# A nanobody interface with a hydrogenase maturation protease

The target was the hydrogenase maturation protease of a Limisphaerales bacterium.

Target sequence: MRCLVIGYGNPSRRDDGVGWFVIERLRDLRVWGIECVTAHQLEIEFADAVQGYDWVIFVDAAVDTQPGQVTVRELAPNVGLHAVSHFLTPEDVLGMCLAMHGKAPKGILISIGGADFDFGEGLTEVTQQAGEKVALALRNWLQHGKGRKSLIG

Starting nanobody, numbered sequentially rather than by an antibody scheme: QVQLQESGGGLVQAGGSLRLSCAASGSTSNIFFEGWYRQAPGKEREQVAGIFSDGKTHYADSVKGRFTISRDNDTVYLQMNSLKPEDTAVYYCAAFLRHPRSPGGFYLYWGQGTQVTVSS

Folding the sequences together gives this model.
């Protein structure tokens, strides 16, 4: 099984960097059989980069949820209408991959509620604790093969 | 801001050949991928072939070895050889464009389609 984990957001905006934190934690935990990348935002090049993986897991911050709240959802590729989009979503990345390569990996979005998004580095305590919890859950899911239902419990 | 016009469809006997063309006009410099897609009656639209701005190509398994996608300037071609009745469909051209001021933004444009009918 080939798995790619993408943590994205702006680490210079406090809790918007939590996806980067999760990637750093996964690297420190030396999780086997995965590739980890960070990005400031999702870009068109990811639609090509995700091909050939069985799973892609996106990790970002959420502005509109309770700080530290973790939301996990399975993604459907957005094969889209004629539209103008200023930002790619994970569904857009998967949809473009499907449209350009004829198939797309299975996708999961893990969103972590942030408390502080002002200019600055470093996570609030509540968001860092949620990020650590997500990293440990991902390690257990990826290495122990317990299935998707145990990811956040 | 981009218009796509397909041509070259028609009726052909099994084993025959057709060449589809997709002419792009308008602000075409931001196109990074173009593809051919098809939709048979009662089925979902599916990818047939695609070509990136750097010339890399992709094909559906069902058409590999029979179809060839190519590009000359602002026109993308689909050469269809050894046609089978199951290739009967409306064929659509699509173009993906980068948004000029938003690095994560894009546009998707579709042509109106051209009918390909392969008789047994």
């Amino acid at each position: 099984m080939r798995c790619l984990v993408i943590g994205y957001g702006n680490p210079s905006r406090r809790d918007d960097g939590v996806g980067w934190f999760v990637i750093e934690r996964l690297r420190d935990l030396r999780v086997w059989g995965i590739e980890c990348v960070t990005a400031h935002q999702l870009e068109i090049e990811f639609a090509d980069a995700v091909q050939g993986y069985d799973w892609v897991i996106f990790v970002d911050a959420a502005v509109d949820t309770q700080p530290g709240q973790v939301t996990v959802r399975e993604l459907a590729p957005n094969v889209g209408l004629h539209a103008v989009s200023h930002f790619l979503t994970p569904e857009d990345v998967l949809g473009m991959c499907l449209a350009m390569h004829g198939k797309a990996p299975k996708g999961i979005l893990i969103s972590i509620g942030g408390a502080d998004f002002d200019f600055g580095e470093g996570l609030t305590e509540v968001t860092q604790q949620a990020g650590e919890k997500v990293a440990l859950a991902l390690r257990n899911w990826l290495q122990h093969g317990k299935g998707r239902k145990s990811l956040i419990g | 801001q981009v218009q796509l016009q397909e041509s070259g469809g028609g009726l052909v006997q099994a084993g025959g050949s057709l060449r589809l063309s997709c002419a792009a006009s308008g602000s075409t410099s931001n196109i990074f991928f173009e593809g051919w897609y098809r939709q048979a009656p009662g089925k979902e639209r599916e990818q047939v072939a695609g070509i990136f701005s750097d010339g890399k190509t992709h094909y559906a398994d069902s058409v590999k070895g029979r179809f060839t996608i190519s590009r000359d300037n602002d026109t993308v071609y689909l050469q269809m050889n050894s046609l089978k009745p199951e290739d009967t469909a409306v064929y659509y051209c699509a173009a993906f464009l980068r948004h000029p001021r938003s690095p994560g933004g894009f546009y998707l444009y579709w042509g109106q389609g051209t009918q390909v009918t392969v008789s047994s």

Every structure and outcome described here came from a computer prediction, not from an experiment.

## Facing the target's helices

The first variant combined K56M in CDR2 with F96L in CDR3. The binder's Lys56 had formed a salt bridge with target Asp48, while its Phe96 had rested against target Met96 and Ala99. Predicted affinity decreased, and the starting design remained the current lead. The variant could not be placed reliably on the target. Losing the charge pair, shrinking the hydrophobic side chain, or both could have been responsible.

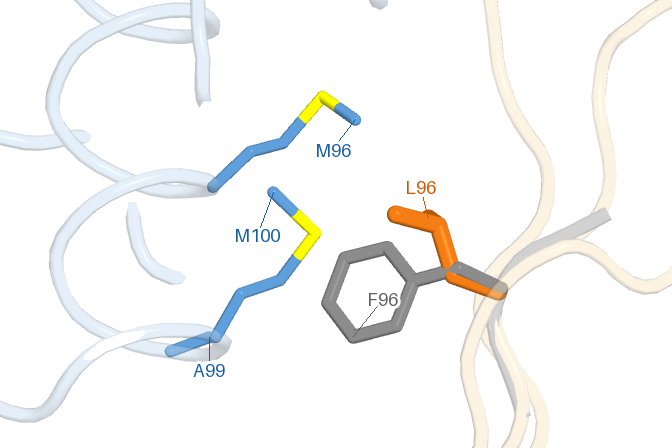
F96L laid onto the earlier design's pose near target Met96, Ala99 and Met100, with the old side chain gray, the new one orange and target residues blue. These views use one predicted model apiece and draw its polar contacts as dashes; some don't hold up in repeat predictions, and the text doesn't count them.

F32Y added a hydroxyl to a CDR1 ring that had touched target Ile44 and Met96. This swap was predicted to boost binding greatly, and the variant became the current lead. Tyr32 lay against target Ile44, Glu45 and Met100. In CDR3, Arg98 left target Ile44, but His99 gained a hydrogen bond to target His86, and Leu108 made a backbone hydrogen bond with target Ala83. Tyrosine probably suited a site where hydrophobic and acidic residues meet, and may have helped CDR3 settle.

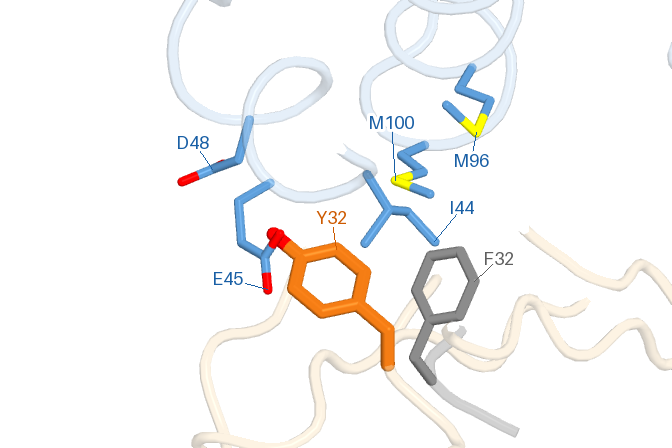
F32Y with target Ile44, Glu45, Asp48, Met96 and Met100.

## CDR3 along the target loop, and position 32

G104V and F106W enlarged two CDR3 residues. Gly104 had shared a backbone hydrogen bond with target Leu88. Phe106 had made one with target Ser85, while also contacting Leu81, Leu88 and Met96. Predicted affinity decreased sharply, so neither swap was kept. Val104 met target Gln41 and Phe87, and Trp106 retained Leu88 and Met96, but both backbone bonds disappeared, as did the binder's His99 contact with target His86. The added bulk likely pushed the two backbones out of alignment.

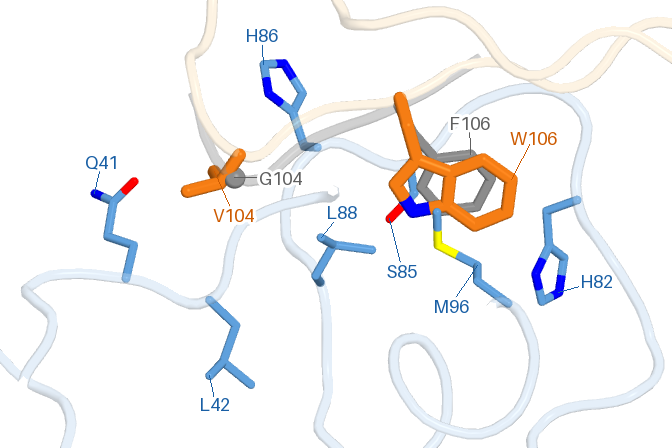
G104V and F106W with target Gln41, Ser85, His86, Leu88 and Met96.

Y32R replaced the binder ring lying against target Ile44, Glu45 and Met100. The swap was predicted to diminish binding severely and was discarded. No dependable bound arrangement emerged. Although acidic target residues were close by, a flexible, positive side chain apparently could not stand in for an aromatic surface.

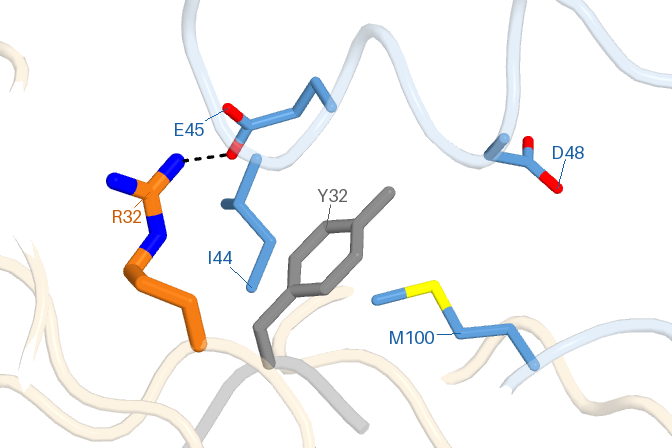
Y32R with target Ile44, Glu45, Asp48 and Met100.

The next variant paired Y32D with F106I. The binder's Tyr32 had covered target Ile44, Glu45 and Met100, and its Phe106 had bridged the target's Leu81–Leu88 loop and Met96. Predicted affinity decreased steeply, leaving the current lead in place. The binding geometry became uncertain. Aspartate may have been repelled by target Glu45 and Asp48, but two rings were removed together, so their effects could not be separated.

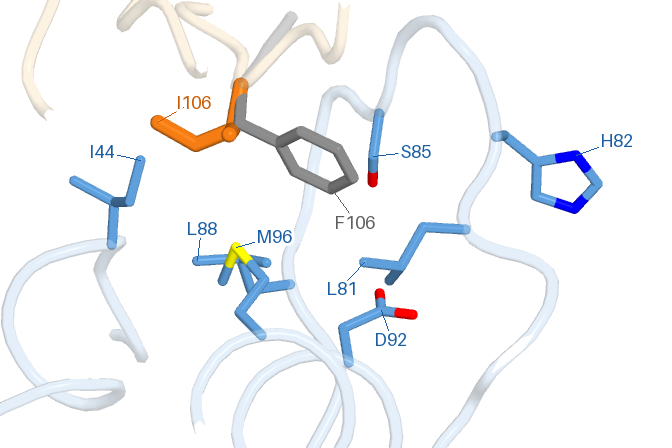
F106I laid onto the earlier design's pose, with target Leu81, Ser85, Leu88 and Met96.

S102H and F106Y both altered CDR3. Ser102 had only grazed target His86, whereas Phe106 had contacted target Leu81, Ser85, Leu88 and Met96. Predicted affinity increased, and both swaps entered the current lead. His102 leaned against target His86, although the binder's His99 lost its hydrogen bond there. Tyr106 preserved the backbone bond to target Ser85, stayed against Leu88 and Met96, and added a hydrogen bond to the His82 backbone. Either swap could have helped, since each added contact with the target loop.

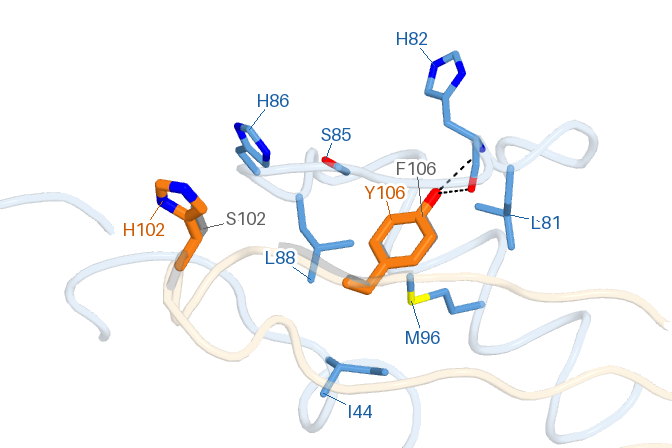
S102H and F106Y with target His82, Ser85, His86, Leu88 and Met96.

## The flanks of CDR3 and the Asp48 edge

L97S put a small polar residue in place of a CDR3 leucine that had scarcely reached target Ile44. Predicted affinity was essentially unchanged, and the swap was not carried forward. Ser97 was just as peripheral, suggesting that the leucine's bulk contributed little to the interface.

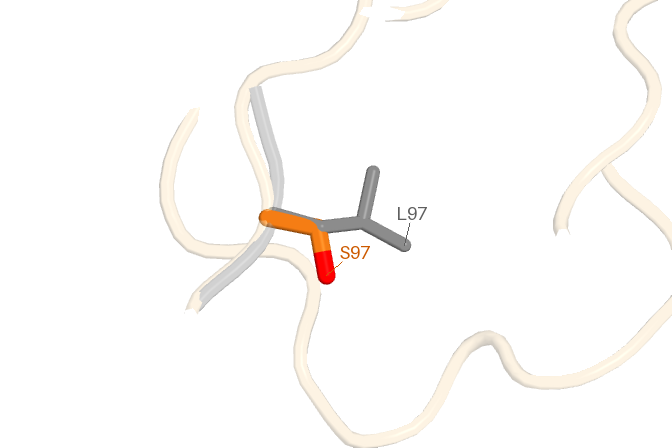
L97S, with no target residue near enough to be drawn.

F52W enlarged a CDR2 ring that had sat against target Met100 and His101. Predicted affinity held about steady, so the current lead kept phenylalanine. Trp52 maintained those contacts and hydrogen-bonded to target Asp48, as did the binder's Tyr32. However, the binder's Lys56 lost its salt bridge to Asp48, its Phe96 left target Leu81, and its His99 left target His86. The gains and losses may have cancelled.

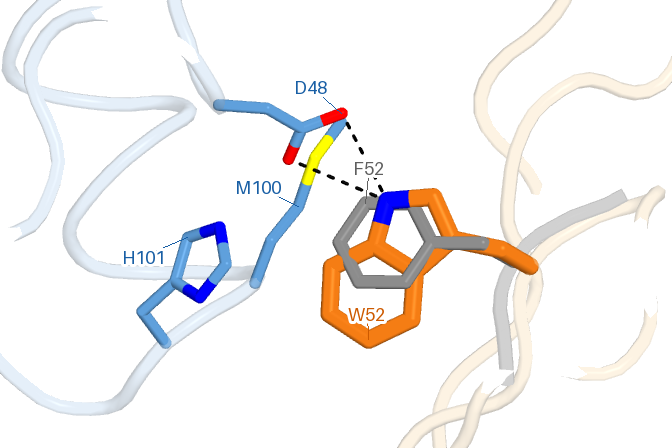
F52W with target Asp48, Met100 and His101.

K56R and Y107A came next. The binder's Lys56 had paired with target Asp48, and its Tyr107 had touched target Val84. There was no appreciable change in predicted affinity, and the current lead stood. Arg56 preserved the salt bridge, binder Tyr32 gained a hydrogen bond to Asp48, and Ala107 merely brushed target Ala83 and Val84. The ring at 107 seemed dispensable, unless the changes around Asp48 masked its loss.

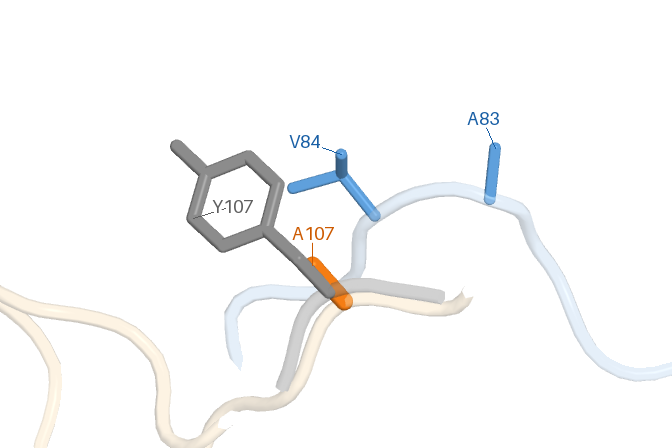
Y107A with target Ala83 and Val84.

## Around binder position 104

F96I and G104I introduced two branched side chains into CDR3. Phe96 had contacted target Leu81, Met96, Ala99 and Met100, and Gly104 had bonded to the backbone of target Leu88. The pair was predicted to diminish binding strongly and was dropped. The modelled complex was too uncertain to interpret. Isoleucine might have filled the hydrophobic patch poorly at 96, crowded the backbone at 104, or done both.

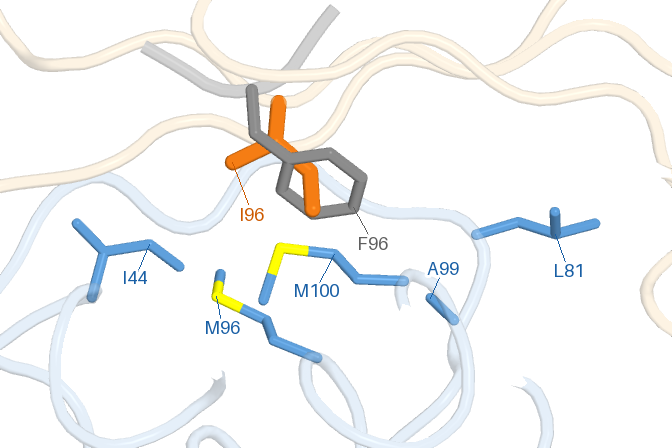
F96I with target Leu81, Met96, Ala99 and Met100.

G104L and G105S gave side chains to adjacent binder glycines. Gly104 had made the backbone bond to target Leu88, while Gly105 had skimmed target Ser85, His86 and Phe87. A large decrease in predicted affinity followed, and both glycines stayed. No trustworthy docking was found. Glycine permits close approaches and backbone angles that other residues resist, and this stretch may have needed that freedom.

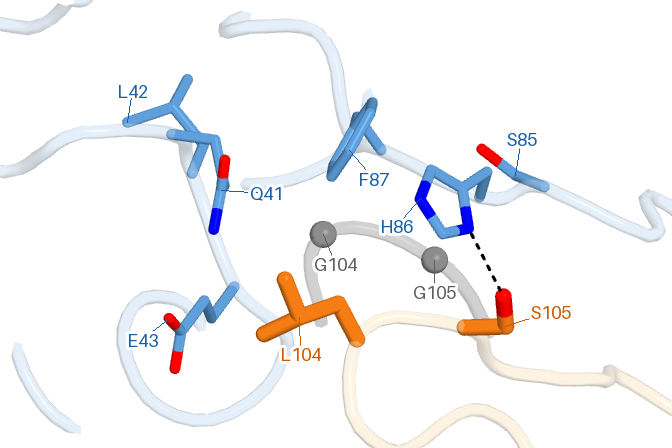
G104L and G105S with target Gln41, Ser85, His86 and Phe87.

Another variant joined G104L to Y106S. The binder's Gly104 had bonded to target Leu88, and its Tyr106 had engaged target His82, Ser85, Leu88 and Met96. Predicted affinity decreased heavily, and the variant was set aside. Leu104 found no consistent partner, Ser106 touched only target Val84, and the binder's Tyr107 now met target Leu88. Binder His99 and His102 left target His86, and binder Leu108 lost its backbone bond to target Ala83. CDR3 appeared to have slipped along the target loop.

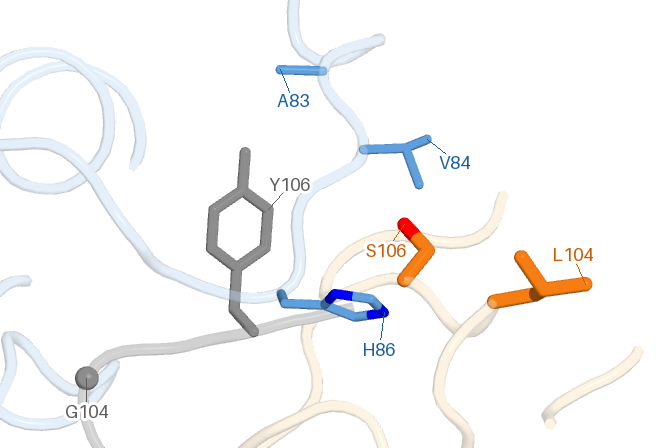
G104L and Y106S, with the old binder laid onto the new pose, near target Ala83, Val84 and His86.

## CDR2 and the neighbouring loops

F52W and Y107A were then tried together. The binder's Phe52 had touched target Met100 and His101, and its Tyr107 had touched target Val84. The combination was predicted to boost binding and became the current lead. Binder Trp52 and Tyr32 both hydrogen-bonded to target Asp48, while Ala107 made little contact. The Lys56 salt bridge to that aspartate was lost, along with binder Tyr37's side-chain contact with target Ala99. Neither swap had helped in its earlier variant, so the benefit seemed to depend on the pairing, for reasons the contacts did not reveal.

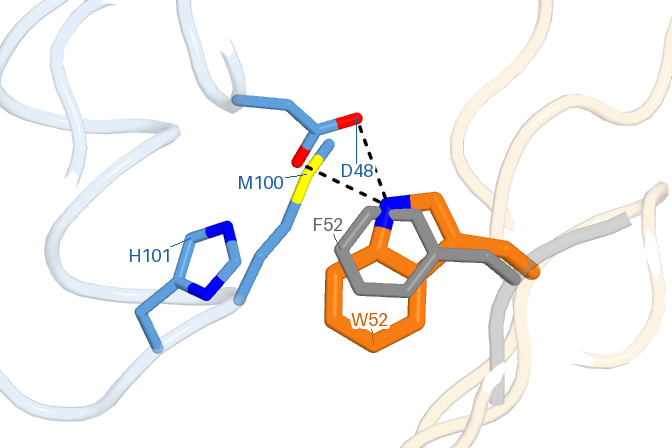
F52W with target Asp48, Met100 and His101.

L97D placed a negative charge at a binder position that had only marginal contact with target Ile44. Predicted affinity decreased, and leucine was retained. Asp97 was equally marginal, so the contacts offered no explanation. Because serine had been tolerated in an earlier design, the charge was a likelier cause than the loss of bulk.

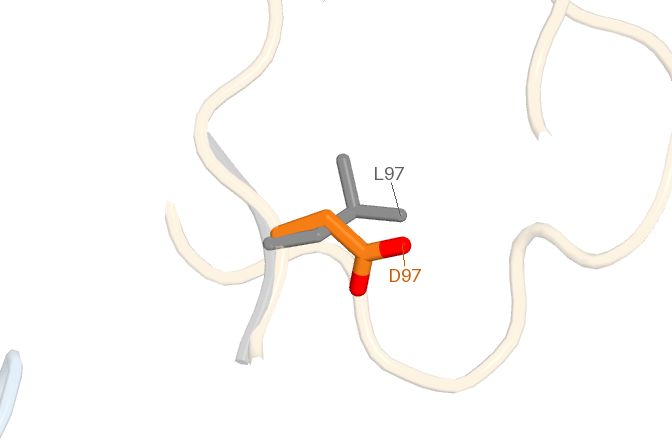
L97D, with no target residue close enough to appear.

F33A and G104S changed CDR1 and CDR3 at once. The binder's Phe33 had rested on target Met100, and its Gly104 had bonded to the backbone of target Leu88. These swaps were predicted to diminish binding markedly, and neither was adopted. The variant had no well-defined position on the target. Even serine may have been too large at 104, though uncovering Met100 could also have explained the result.

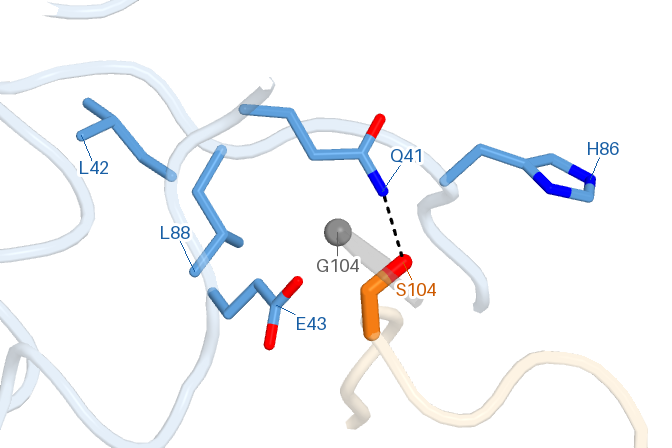
G104S with target Gln41, Leu42, Glu43, His86 and Leu88.

H99D was combined with G104W. The binder's His99 had lain against target His86, while its Gly104 had supplied the backbone bond to target Leu88. Predicted affinity decreased by a wide margin, and the current lead was kept. Asp99 hardly reached His86, and Trp104 touched target Gln41 but lacked the Leu88 bond. Framework Gln47 also lost a hydrogen bond to target Ala99. As with valine, a new side-chain contact at 104 apparently could not make up for what was lost.

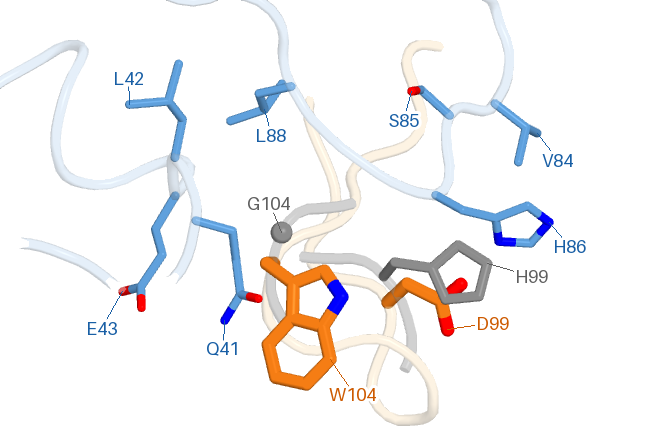
H99D and G104W with target Gln41, His86 and Leu88.

W52F and H58N both changed CDR2. Trp52 had hydrogen-bonded to target Asp48 and touched Met100 and His101, while His58 had contacted target His101 and bonded to its backbone. Predicted affinity stayed about level, so the current lead was not replaced. Phe52 still touched Asp48, Met100 and His101, and Asn58 hydrogen-bonded to target His101 and the Met100 backbone. Binder Tyr32 let go of Asp48 as the Lys56 salt bridge returned. This edge seemed to accept alternative polar networks.

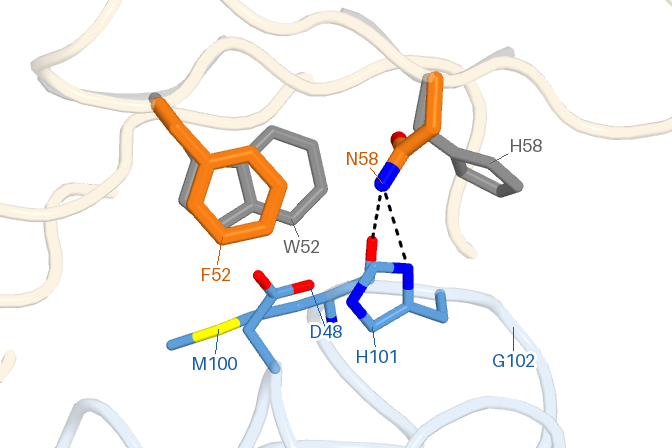
W52F and H58N with target Asp48, Met100, His101 and Gly102.

## What the target wanted from a binder

The best design carried F32Y, F52W, S102H, F106Y and Y107A. Its interface was modelled with confidence, and its predicted affinity was far above that of the start.

Final sequence: QVQLQESGGGLVQAGGSLRLSCAASGSTSNIYFEGWYRQAPGKEREQVAGIWSDGKTHYADSVKGRFTISRDNDTVYLQMNSLKPEDTAVYYCAAFLRHPRHPGGYALYWGQGTQVTVSS

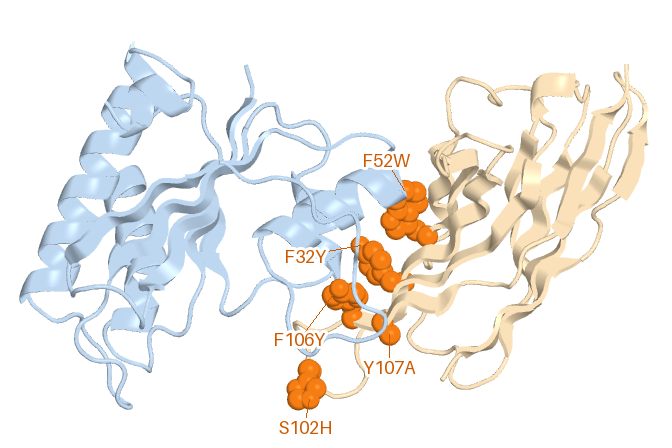
The whole final complex, with the target pale blue, the binder pale orange and side chains that differ from the start as orange spheres.

On the helical face, the predictions favored aromatic binder residues. Tyrosine at 32, beside target Ile44, Glu45 and Asp48, had the clearest support. Phe33, Phe96 and either tryptophan or phenylalanine at 52 surrounded target Met100. Polar contacts bordered this patch: binder Arg98 paired with target Glu45, framework Tyr37 and Gln47 bonded to the target backbone around Ala99, and histidine or asparagine at binder position 58 engaged target His101.

Along the target loop, they favored a closely fitted CDR3, with backbone bonds from binder Gly104, Tyr106 and Leu108 to target Leu88, Ser85 and Ala83, respectively. Tyrosine at 106 combined hydrophobic contact with a bond to target His82, and binder histidines at 99 and 102 flanked target His86. Binder position 107 could be small.

The predictions argued against charge at binder position 32, aspartate at 97, and removing the rings at 33, 96 or 106, although those rings were only removed alongside other swaps. They also favored leaving Gly104 alone: its replacements were never tested singly, but every variant that put a side chain there showed a large decrease in predicted affinity.